# A nanobody against a Salmonella enterica tetratricopeptide repeat protein

Target, a tetratricopeptide repeat protein from Salmonella enterica: NILGYFYLNGKRGIKRDLQKGVQWYELAAAQGNADALINLGEIYYSGTQAPLDYARAFEFFDRAAKMGKSRALNYLAWMYTNGQFVDTDCRKAAELFAQGRTSFADDPHFQVTCEKDRQARAEAVAMREK

Starting nanobody, numbered sequentially along the chain: QVQLVEYGGGSVQAGGYLRLSCVASGSLGRLLKMGWYRQAPGKERELVASIFLDGNTAYADSVKGRFTISRDNAKNTVYLQMNSLKPEDTAVYYCAAQRMGEDLPTYWGQGTQVTVSS

This is the structural model for those sequences.
Amino acid sequence: NILGYFYLNGKRGIKRDLQKGVQWYELAAAQGNADALINLGEIYYSGTQAPLDYARAFEFFDRAAKMGKSRALNYLAWMYTNGQFVDTDCRKAAELFAQGRTSFADDPHFQVTCEKDRQARAEAVAMREK
Amino acid sequence: QVQLVEYGGGSVQAGGYLRLSCVASGSLGRLLKMGWYRQAPGKERELVASIFLDGNTAYADSVKGRFTISRDNAKNTVYLQMNSLKPEDTAVYYCAAQRMGEDLPTYWGQGTQVTVSS
């Protein structure tokens, strides 16, 4: 895991090498290191050390979440909030934040983004009840 | 240690414009989202706009169409272009950032005063 960091950032005399950094992280993940999955997800989510790839980011975060890492649940929740790779699903995002035992459903970015979705659903229900 | 410094506040007449910037420095890592909040006297701090790494944005209803948030990820800088300013926009504006990583606290700047006169 630390070697993956050094390869990706060119630290401690190690030349930057994206491919080796990712390979070291994948090896650590194969050994059950869920933090390595989160690091891989972050690399593809941010697009700063590798080309942005939400499908890969989602896959790595999903794998880490299934291994019990609550931090991965937060990233998945934000992807559902912002419609990144997946369609926006504010109910799913709130469930994932709750599973991660955080209060990010109270985060103003989530509240503002998901307020329109909640209002649209309430209006649709109200119209049907007429 | 993330340090946020706001620039660009001041006084302007109603209908005017201002551009705020906020530079994040220190031991940063990657910043998941950045944003602007404001607090008028006697009121709670409220979201103005926020922006994720990929440019996905959220705006308070009170500023939509008038304010634009943008960011420069290479410089860890976030901007707020404020057009068609109204007296009710008068407040202290705070930059906020949330970093990627295991600890996800929100970091706050010291604030910059924006005053809009009638």
């Amino acid at each position: 895991n630390i070697l993956g960091y050094f390869y990706l950032n060119g630290k401690r005399g190690i030349k930057r090498d994206l491919q080796k950094g990712v390979q070291w992280y994948e090896l650590a993940a194969a050994q059950g290191n869920a933090d390595a999955l989160i690091n891989l997800g972050e690399i593809y989510y941010s697009g700063t050390q590798a080309p942005l790839d939400y499908a890969r980011a989602f896959e790595f975060f999903d794998r880490a979440a299934k291994m019990g890492k609550s931090r991965a649940l937060n990233y998945l929740a934000w992807m559902y909030t912002n419609g990144q790779f997946v369609d926006t699903d504010c109910r799913k995002a709130a469930e994932l934040f709750a599973q991660g035992r955080t209060s990010f459903a109270d985060d103003p970015h989530f509240q503002v983004t998901c307020e329109k979705d909640r209002q649209a659903r309430a209006e649709a229900v109200a119209m049907r009840e007429k | 240690q993330v340090q946020l410094v706001e620039y660009g506040g001041g006084s302007v007449q109603a209908g005017g414009y201002l551009r705020l910037s906020c530079v994040a420095s220190g031991s940063l890592g990657r910043l998941l989202k950045m944003g602007w909040y404001r607090q008028a006297p006697g009121k709670e701090r409220e979201l103005v706009a926020s922006i994720f790494l990929d440019g996905n944005t959220a705006y308070a209803d009170s500023v939509k169409g008038r304010f634009t948030i943008s960011r420069d990820n290479a410089k860890n800088t976030v901007y707020l272009q404020m057009n068609s300013l109204k007296p009710e926009d008068t407040a202290v504006y705070y930059c906020a950032a949330q970093r990627m990583g295991e600890d996800l606290p929100t970091y706050w700047g010291q604030g910059t005063q924006v005053t809009v006169s009638s």

All structures and binding effects described here were predicted by computation, and none was measured.

## Trial 1: isoleucine in place of Arg30

The binder's Arg30, in CDR1, rested against the target's Thr48. With isoleucine there, predicted binding was weaker than for the starting design. No reliable pose emerged, but a short, branched side chain may have lacked the reach or polarity this site needed.

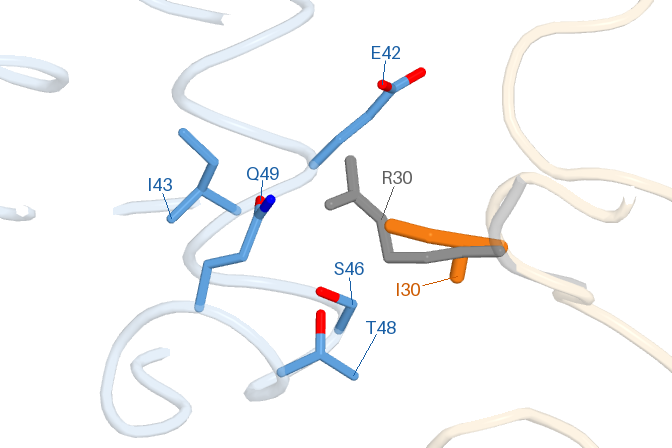
Isoleucine in place of Arg30 near the target's Glu42 and Thr48, with the old side chain gray, the new one orange and target residues blue. These views use one predicted model apiece and draw its polar contacts as dashes; the description keeps to bonds found in a majority of the models.

## Trial 2: serine in place of Asp54, arginine in place of Gln98

Asp54 in CDR2 hydrogen-bonded to the target's Tyr54 and Gln84, while Gln98 in CDR3 lay against the target's Phe104. Evaluated together, the mutations hurt predicted binding. The complex could not be modelled with confidence, and neither mutation could be blamed individually.

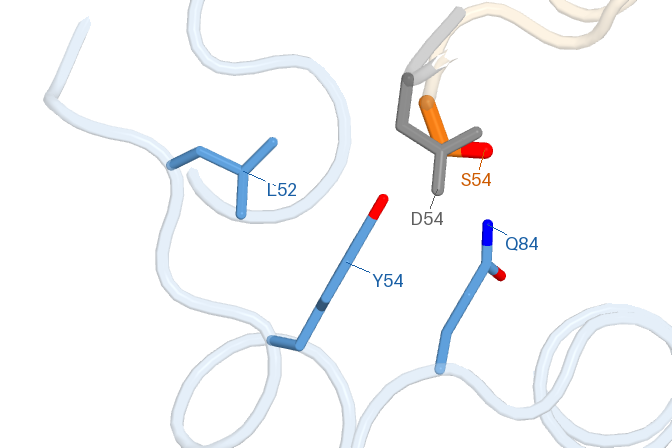
Serine in place of Asp54, with the target's Leu52, Tyr54 and Gln84.

## Trial 3: methionine in place of Arg30, tyrosine in place of Phe52

Besides replacing the arginine next to the target's Thr48, this trial added a hydroxyl to CDR2's Phe52, which packed against the target's Trp78 and His109. The variant's predicted affinity came out behind the starting design's. Its placement was uncertain, leaving the cause open.

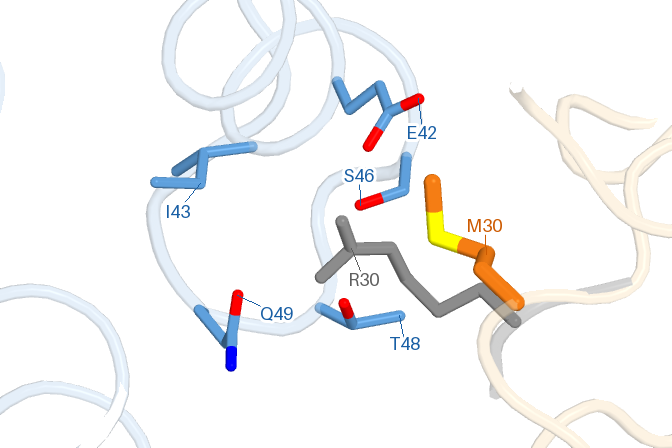
Methionine in place of Arg30, with the target's Glu42, Ser46 and Thr48.

## Trial 4: tyrosine in place of Gly101

Gly101 in CDR3 hydrogen-bonded through its backbone to the target's Tyr75. With tyrosine there, predicted binding was about the same as for the starting design, and the mutation was not kept. The new side chain hydrogen-bonded to the target's Arg71 and lay against Arg71, Asn74 and Tyr75, while CDR2 gained contacts with the target's Asn82. The backbone bond disappeared, however, which may have cancelled those gains.

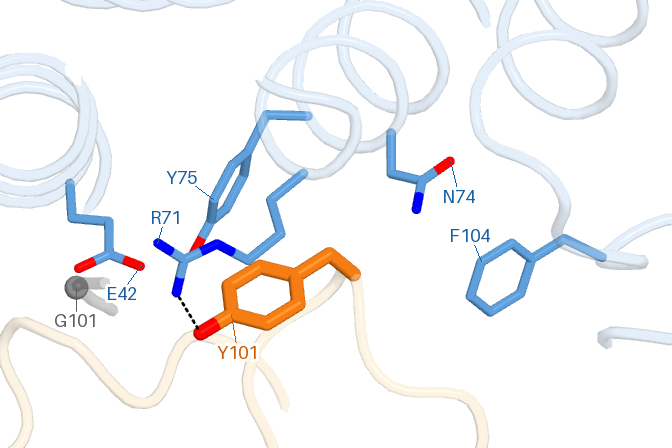
Tyrosine in place of Gly101, with the target's Arg71, Asn74 and Tyr75.

## Trial 5: methionine in place of Arg30

This time Arg30, the neighbor of the target's Thr48, was replaced on its own. Methionine hurt predicted binding and gave no dependable pose. Since it is long and flexible like arginine, the result suggested that the charged, hydrogen-bonding tip mattered beyond reach alone.

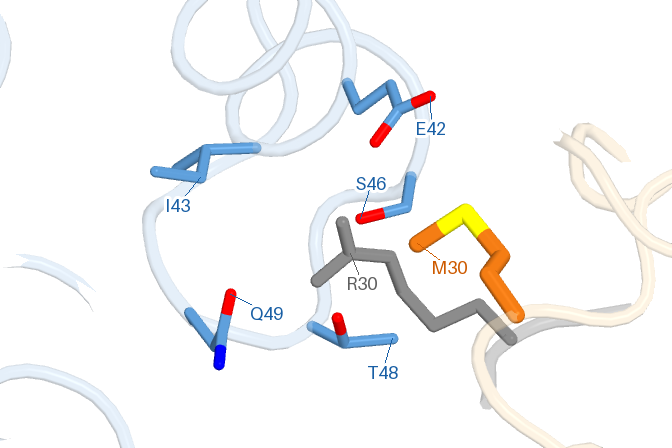
Methionine in place of Arg30, near the target's Glu42, Thr48 and Gln49.

## Trial 6: aspartate in place of Ser50, phenylalanine in place of Tyr59

Both positions were in CDR2, where Ser50 hydrogen-bonded to the target's His109 and Tyr59 only grazed the target's Val112. The variant's predicted affinity came out ahead of the starting design's, making it the best design so far.

Asp50 kept the bond and packing with His109, while Phe59 remained peripheral. A carboxylate may have been a better partner for histidine than a hydroxyl, despite the like charge of the target's Asp107 nearby. The mutations were not tried separately, so the credit could not be assigned.

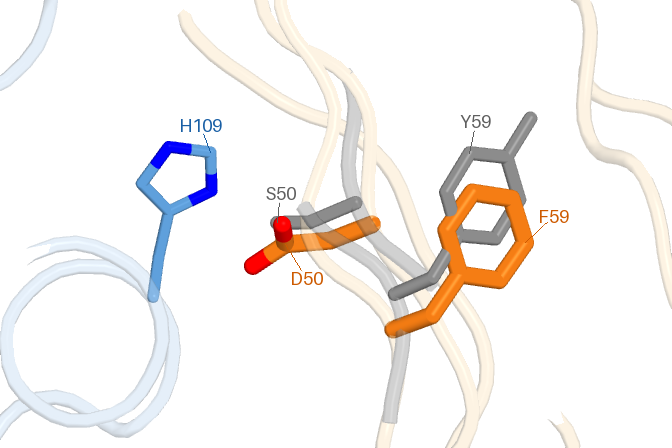
Aspartate in place of Ser50 and phenylalanine in place of Tyr59, with the target's His109.

## Trial 7: histidine in place of Asp50

Asp50 bonded to the target's His109 and sat close to its Asp107. With histidine there, predicted binding was far weaker than for the best design so far, and no pose was trustworthy. A site that had accepted serine and aspartate may have been too tight for a ring.

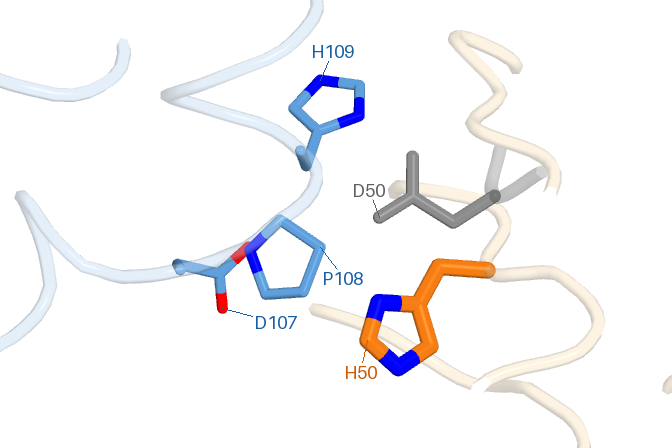
Histidine in place of Asp50, with the target's Asp107, Pro108 and His109.

## Trial 8: isoleucine in place of Arg30

The mutation from the first trial was repeated in the design carrying Asp50 and Phe59, where Arg30 still touched the target's Thr48. It hurt predicted binding severely, again without a reliable pose. The CDR2 mutations apparently had not relieved the dependence on arginine.

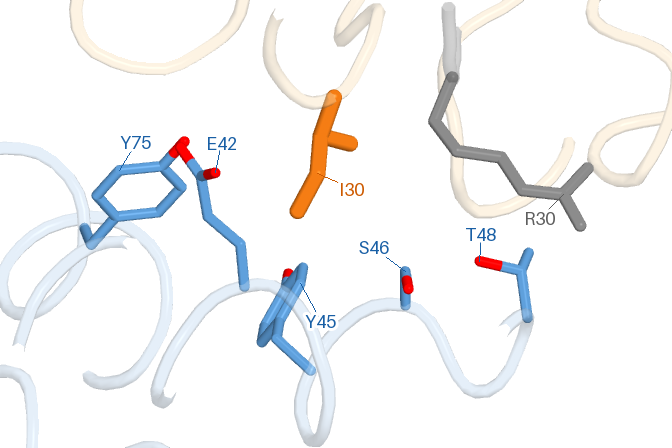
Isoleucine in place of Arg30, with the target's Glu42, Tyr45 and Thr48.

## Trial 9: leucine in place of Asn56

Asn56 in CDR2 lay against the target's Asn82. The leucine variant's predicted affinity came out behind that of the best design so far. Leucine preserved the contact, and the binder's Glu102 even gained a salt bridge to the target's Arg71. The contacts thus did not explain the loss, though a nonpolar side chain may have suited these polar surroundings poorly.

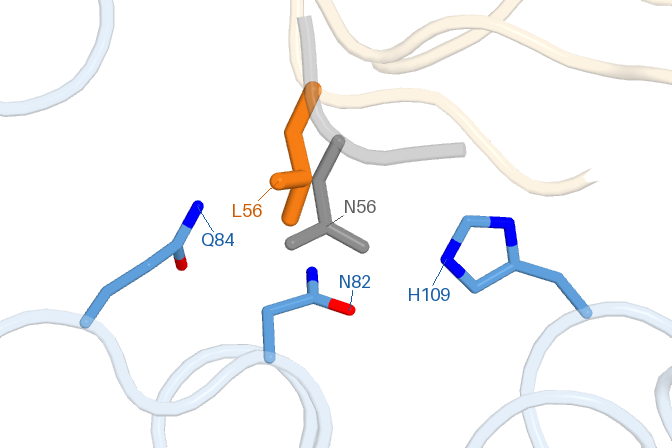
Leucine in place of Asn56, with the target's Asn82, Gln84 and His109.

## Trial 10: asparagine in place of Asp50, alanine in place of Gly101

Asp50 engaged the target's His109, and Gly101's backbone bonded to the target's Tyr75. With both mutations in place, predicted binding was far weaker than for the best design so far, and the pose was unresolved. Losing the charge at 50 or constraining the loop at 101 could have contributed, although tyrosine had earlier been tolerated at 101.

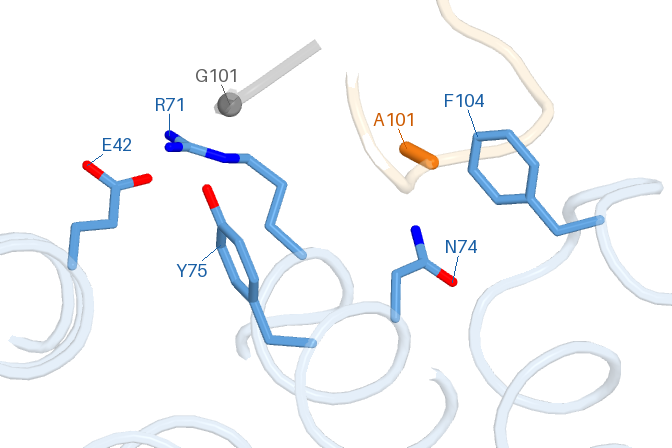
Alanine in place of Gly101, with the target's Arg71, Asn74 and Tyr75.

## Trial 11: threonine in place of Phe52, glutamine in place of Asp103

Phe52 sat against the target's Trp78 and His109, and Asp103 in CDR3 hydrogen-bonded to the target's Asn74. The pair of mutations greatly hurt predicted binding and left no credible pose. Threonine probably could not cover the same aromatic surface, but the mutation at 103 may have shared responsibility.

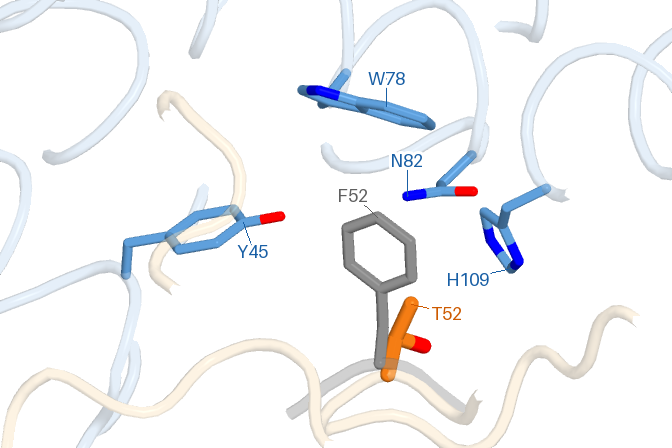
Threonine in place of Phe52, with the target's Tyr45, Trp78 and His109.

## Trial 12: asparagine in place of Asp54

The binder's Asp54 packed against the target's Tyr54 and hydrogen-bonded to both it and Gln84. The asparagine variant came out ahead in predicted affinity and became the best design so far.

Asn54 kept the contacts with Tyr54 and exchanged the Gln84 bond for one to the backbone of the target's Tyr45. The binder's Asn56 took over the bond to Gln84, and Arg30 gained one to the target's Thr48. An amide can donate a hydrogen bond to a backbone carbonyl, as a carboxylate cannot, which plausibly explained the gain.

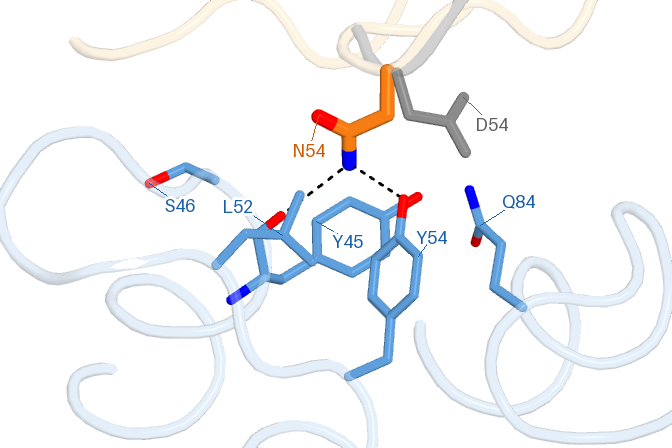
Asparagine in place of Asp54, with the target's Tyr45, Tyr54 and Gln84.

## Trial 13: isoleucine in place of both Phe52 and Leu53

Phe52 contacted the target's Trp78 and His109, and neighboring Leu53 contacted its Tyr45 and Ser46. With both isoleucines, predicted binding was weaker than for the best design so far.

Ile52 lost Trp78 and only brushed its neighbors, while Ile53 kept just Ser46. The binder also lost Asn54's bond to the Tyr45 backbone, Arg30's packing on Thr48 and Met100's on the target's Glu42. New CDR3 contacts with the target's Asn74, Thr102 and Ser103 apparently could not make up for the looser CDR2 fit.

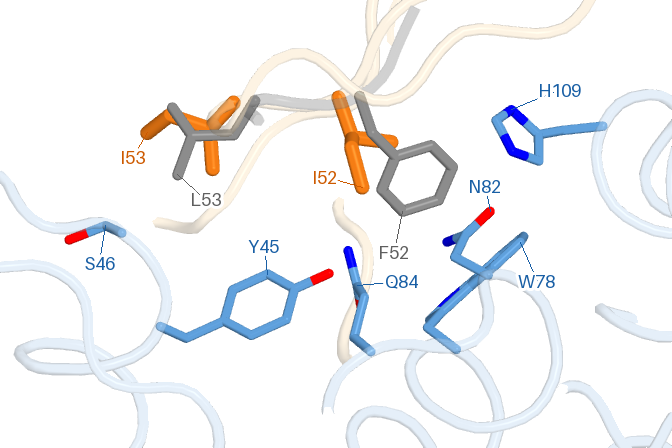
Isoleucine in place of Phe52 and Leu53, with the target's Tyr45, Ser46, Trp78 and His109.

## Trial 14: arginine in place of Lys33, threonine in place of Asp50

Lys33 in CDR1 formed a salt bridge with the target's Asp107, close to where Asp50 bonded to its His109. Together the mutations hurt predicted binding sharply, and the binder could not be placed reliably. Arginine retained the positive charge, so its bulk, the loss of Asp50, or both may have disturbed this cluster.

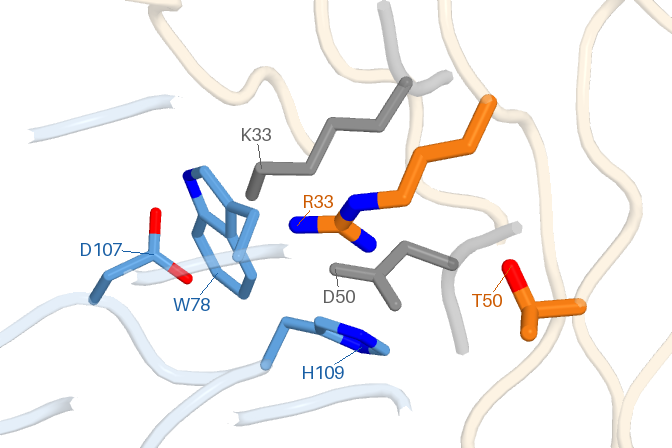
Arginine in place of Lys33 and threonine in place of Asp50, with the target's Trp78, Asp107 and His109.

## Trial 15: isoleucine in place of Phe52, asparagine in place of Asp103

Phe52 still met the target's Trp78 and His109, whereas Asp103 now only skimmed its Ser70 and Asn74. The variant's predicted affinity came out far behind that of the best design so far, with no convincing pose. Removing the ring seemed the likelier cause, but this trial did not isolate it.

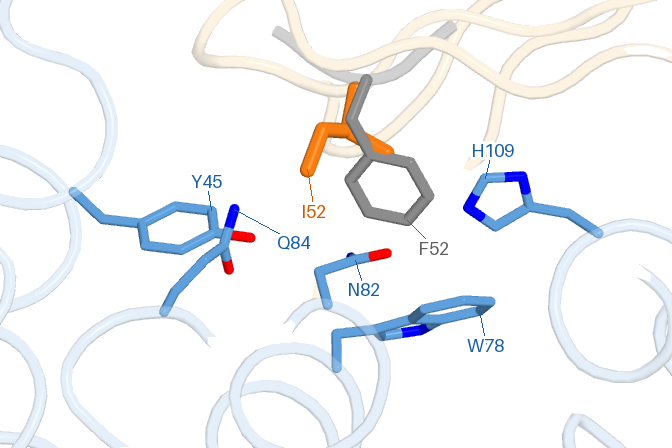
Isoleucine in place of Phe52, with the target's Trp78, Asn82 and His109.

## Trial 16: methionine in place of Gln98

Gln98 rested on the target's Phe104. With methionine there, predicted binding was stronger than for the best design so far, and the mutation was kept. Met98 held the same contact, and the binder's Lys33 regained packing against the target's His109. A flexible, nonpolar side chain probably suited the aromatic ring better than an amide did.

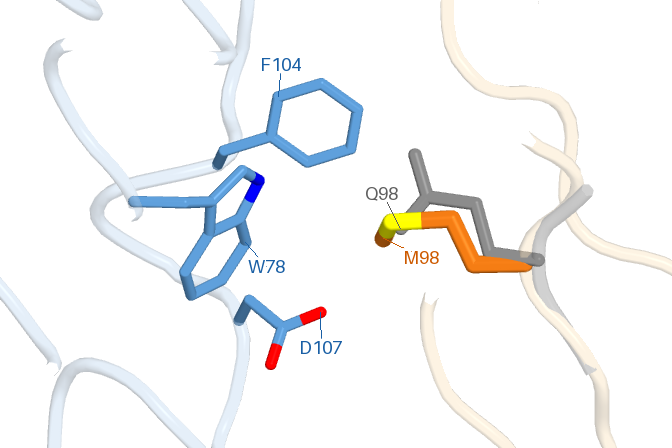
Methionine in place of Gln98, with the target's Trp78, Phe104 and Asp107.

## The resulting design and what the target favors

The best design overall carried Asp50, Asn54, Phe59 and Met98. Its predicted binding was far stronger than the starting design's, and its interface was modelled with confidence.

Final sequence: QVQLVEYGGGSVQAGGYLRLSCVASGSLGRLLKMGWYRQAPGKERELVADIFLNGNTAFADSVKGRFTISRDNAKNTVYLQMNSLKPEDTAVYYCAAMRMGEDLPTYWGQGTQVTVSS

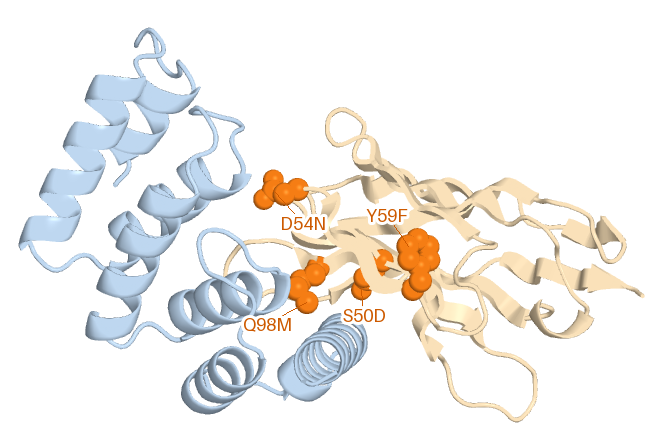
The final complex, with the target pale blue, the binder pale orange and side chains differing from the start as orange spheres.

Around the target's Asp107 and His109, the predictions favored lysine at binder position 33 and a compact hydrogen-bonding residue at 50, with aspartate the leading choice. They favored arginine at 30, which in the final model touched Thr48 and formed a salt bridge with the target's Glu42. Amides suited binder positions 54 and 56, bonding to the target's Tyr45 backbone, Tyr54, Asn82 and Gln84.

For packing, the predictions favored Phe52 against the target's Trp78 and His109, Leu53 against its Tyr45 and Ser46, and Met98 against its Phe104. The binder's Met100 and Leu104 also covered the target's Tyr75, though neither was varied.

The mutations to avoid, on these predictions, were isoleucine or methionine at 30, histidine at 50 and leucine at 56. Every variant that replaced Phe52 also fell behind, though always with a second mutation present. Tyrosine at 101 added contacts without improving predicted binding.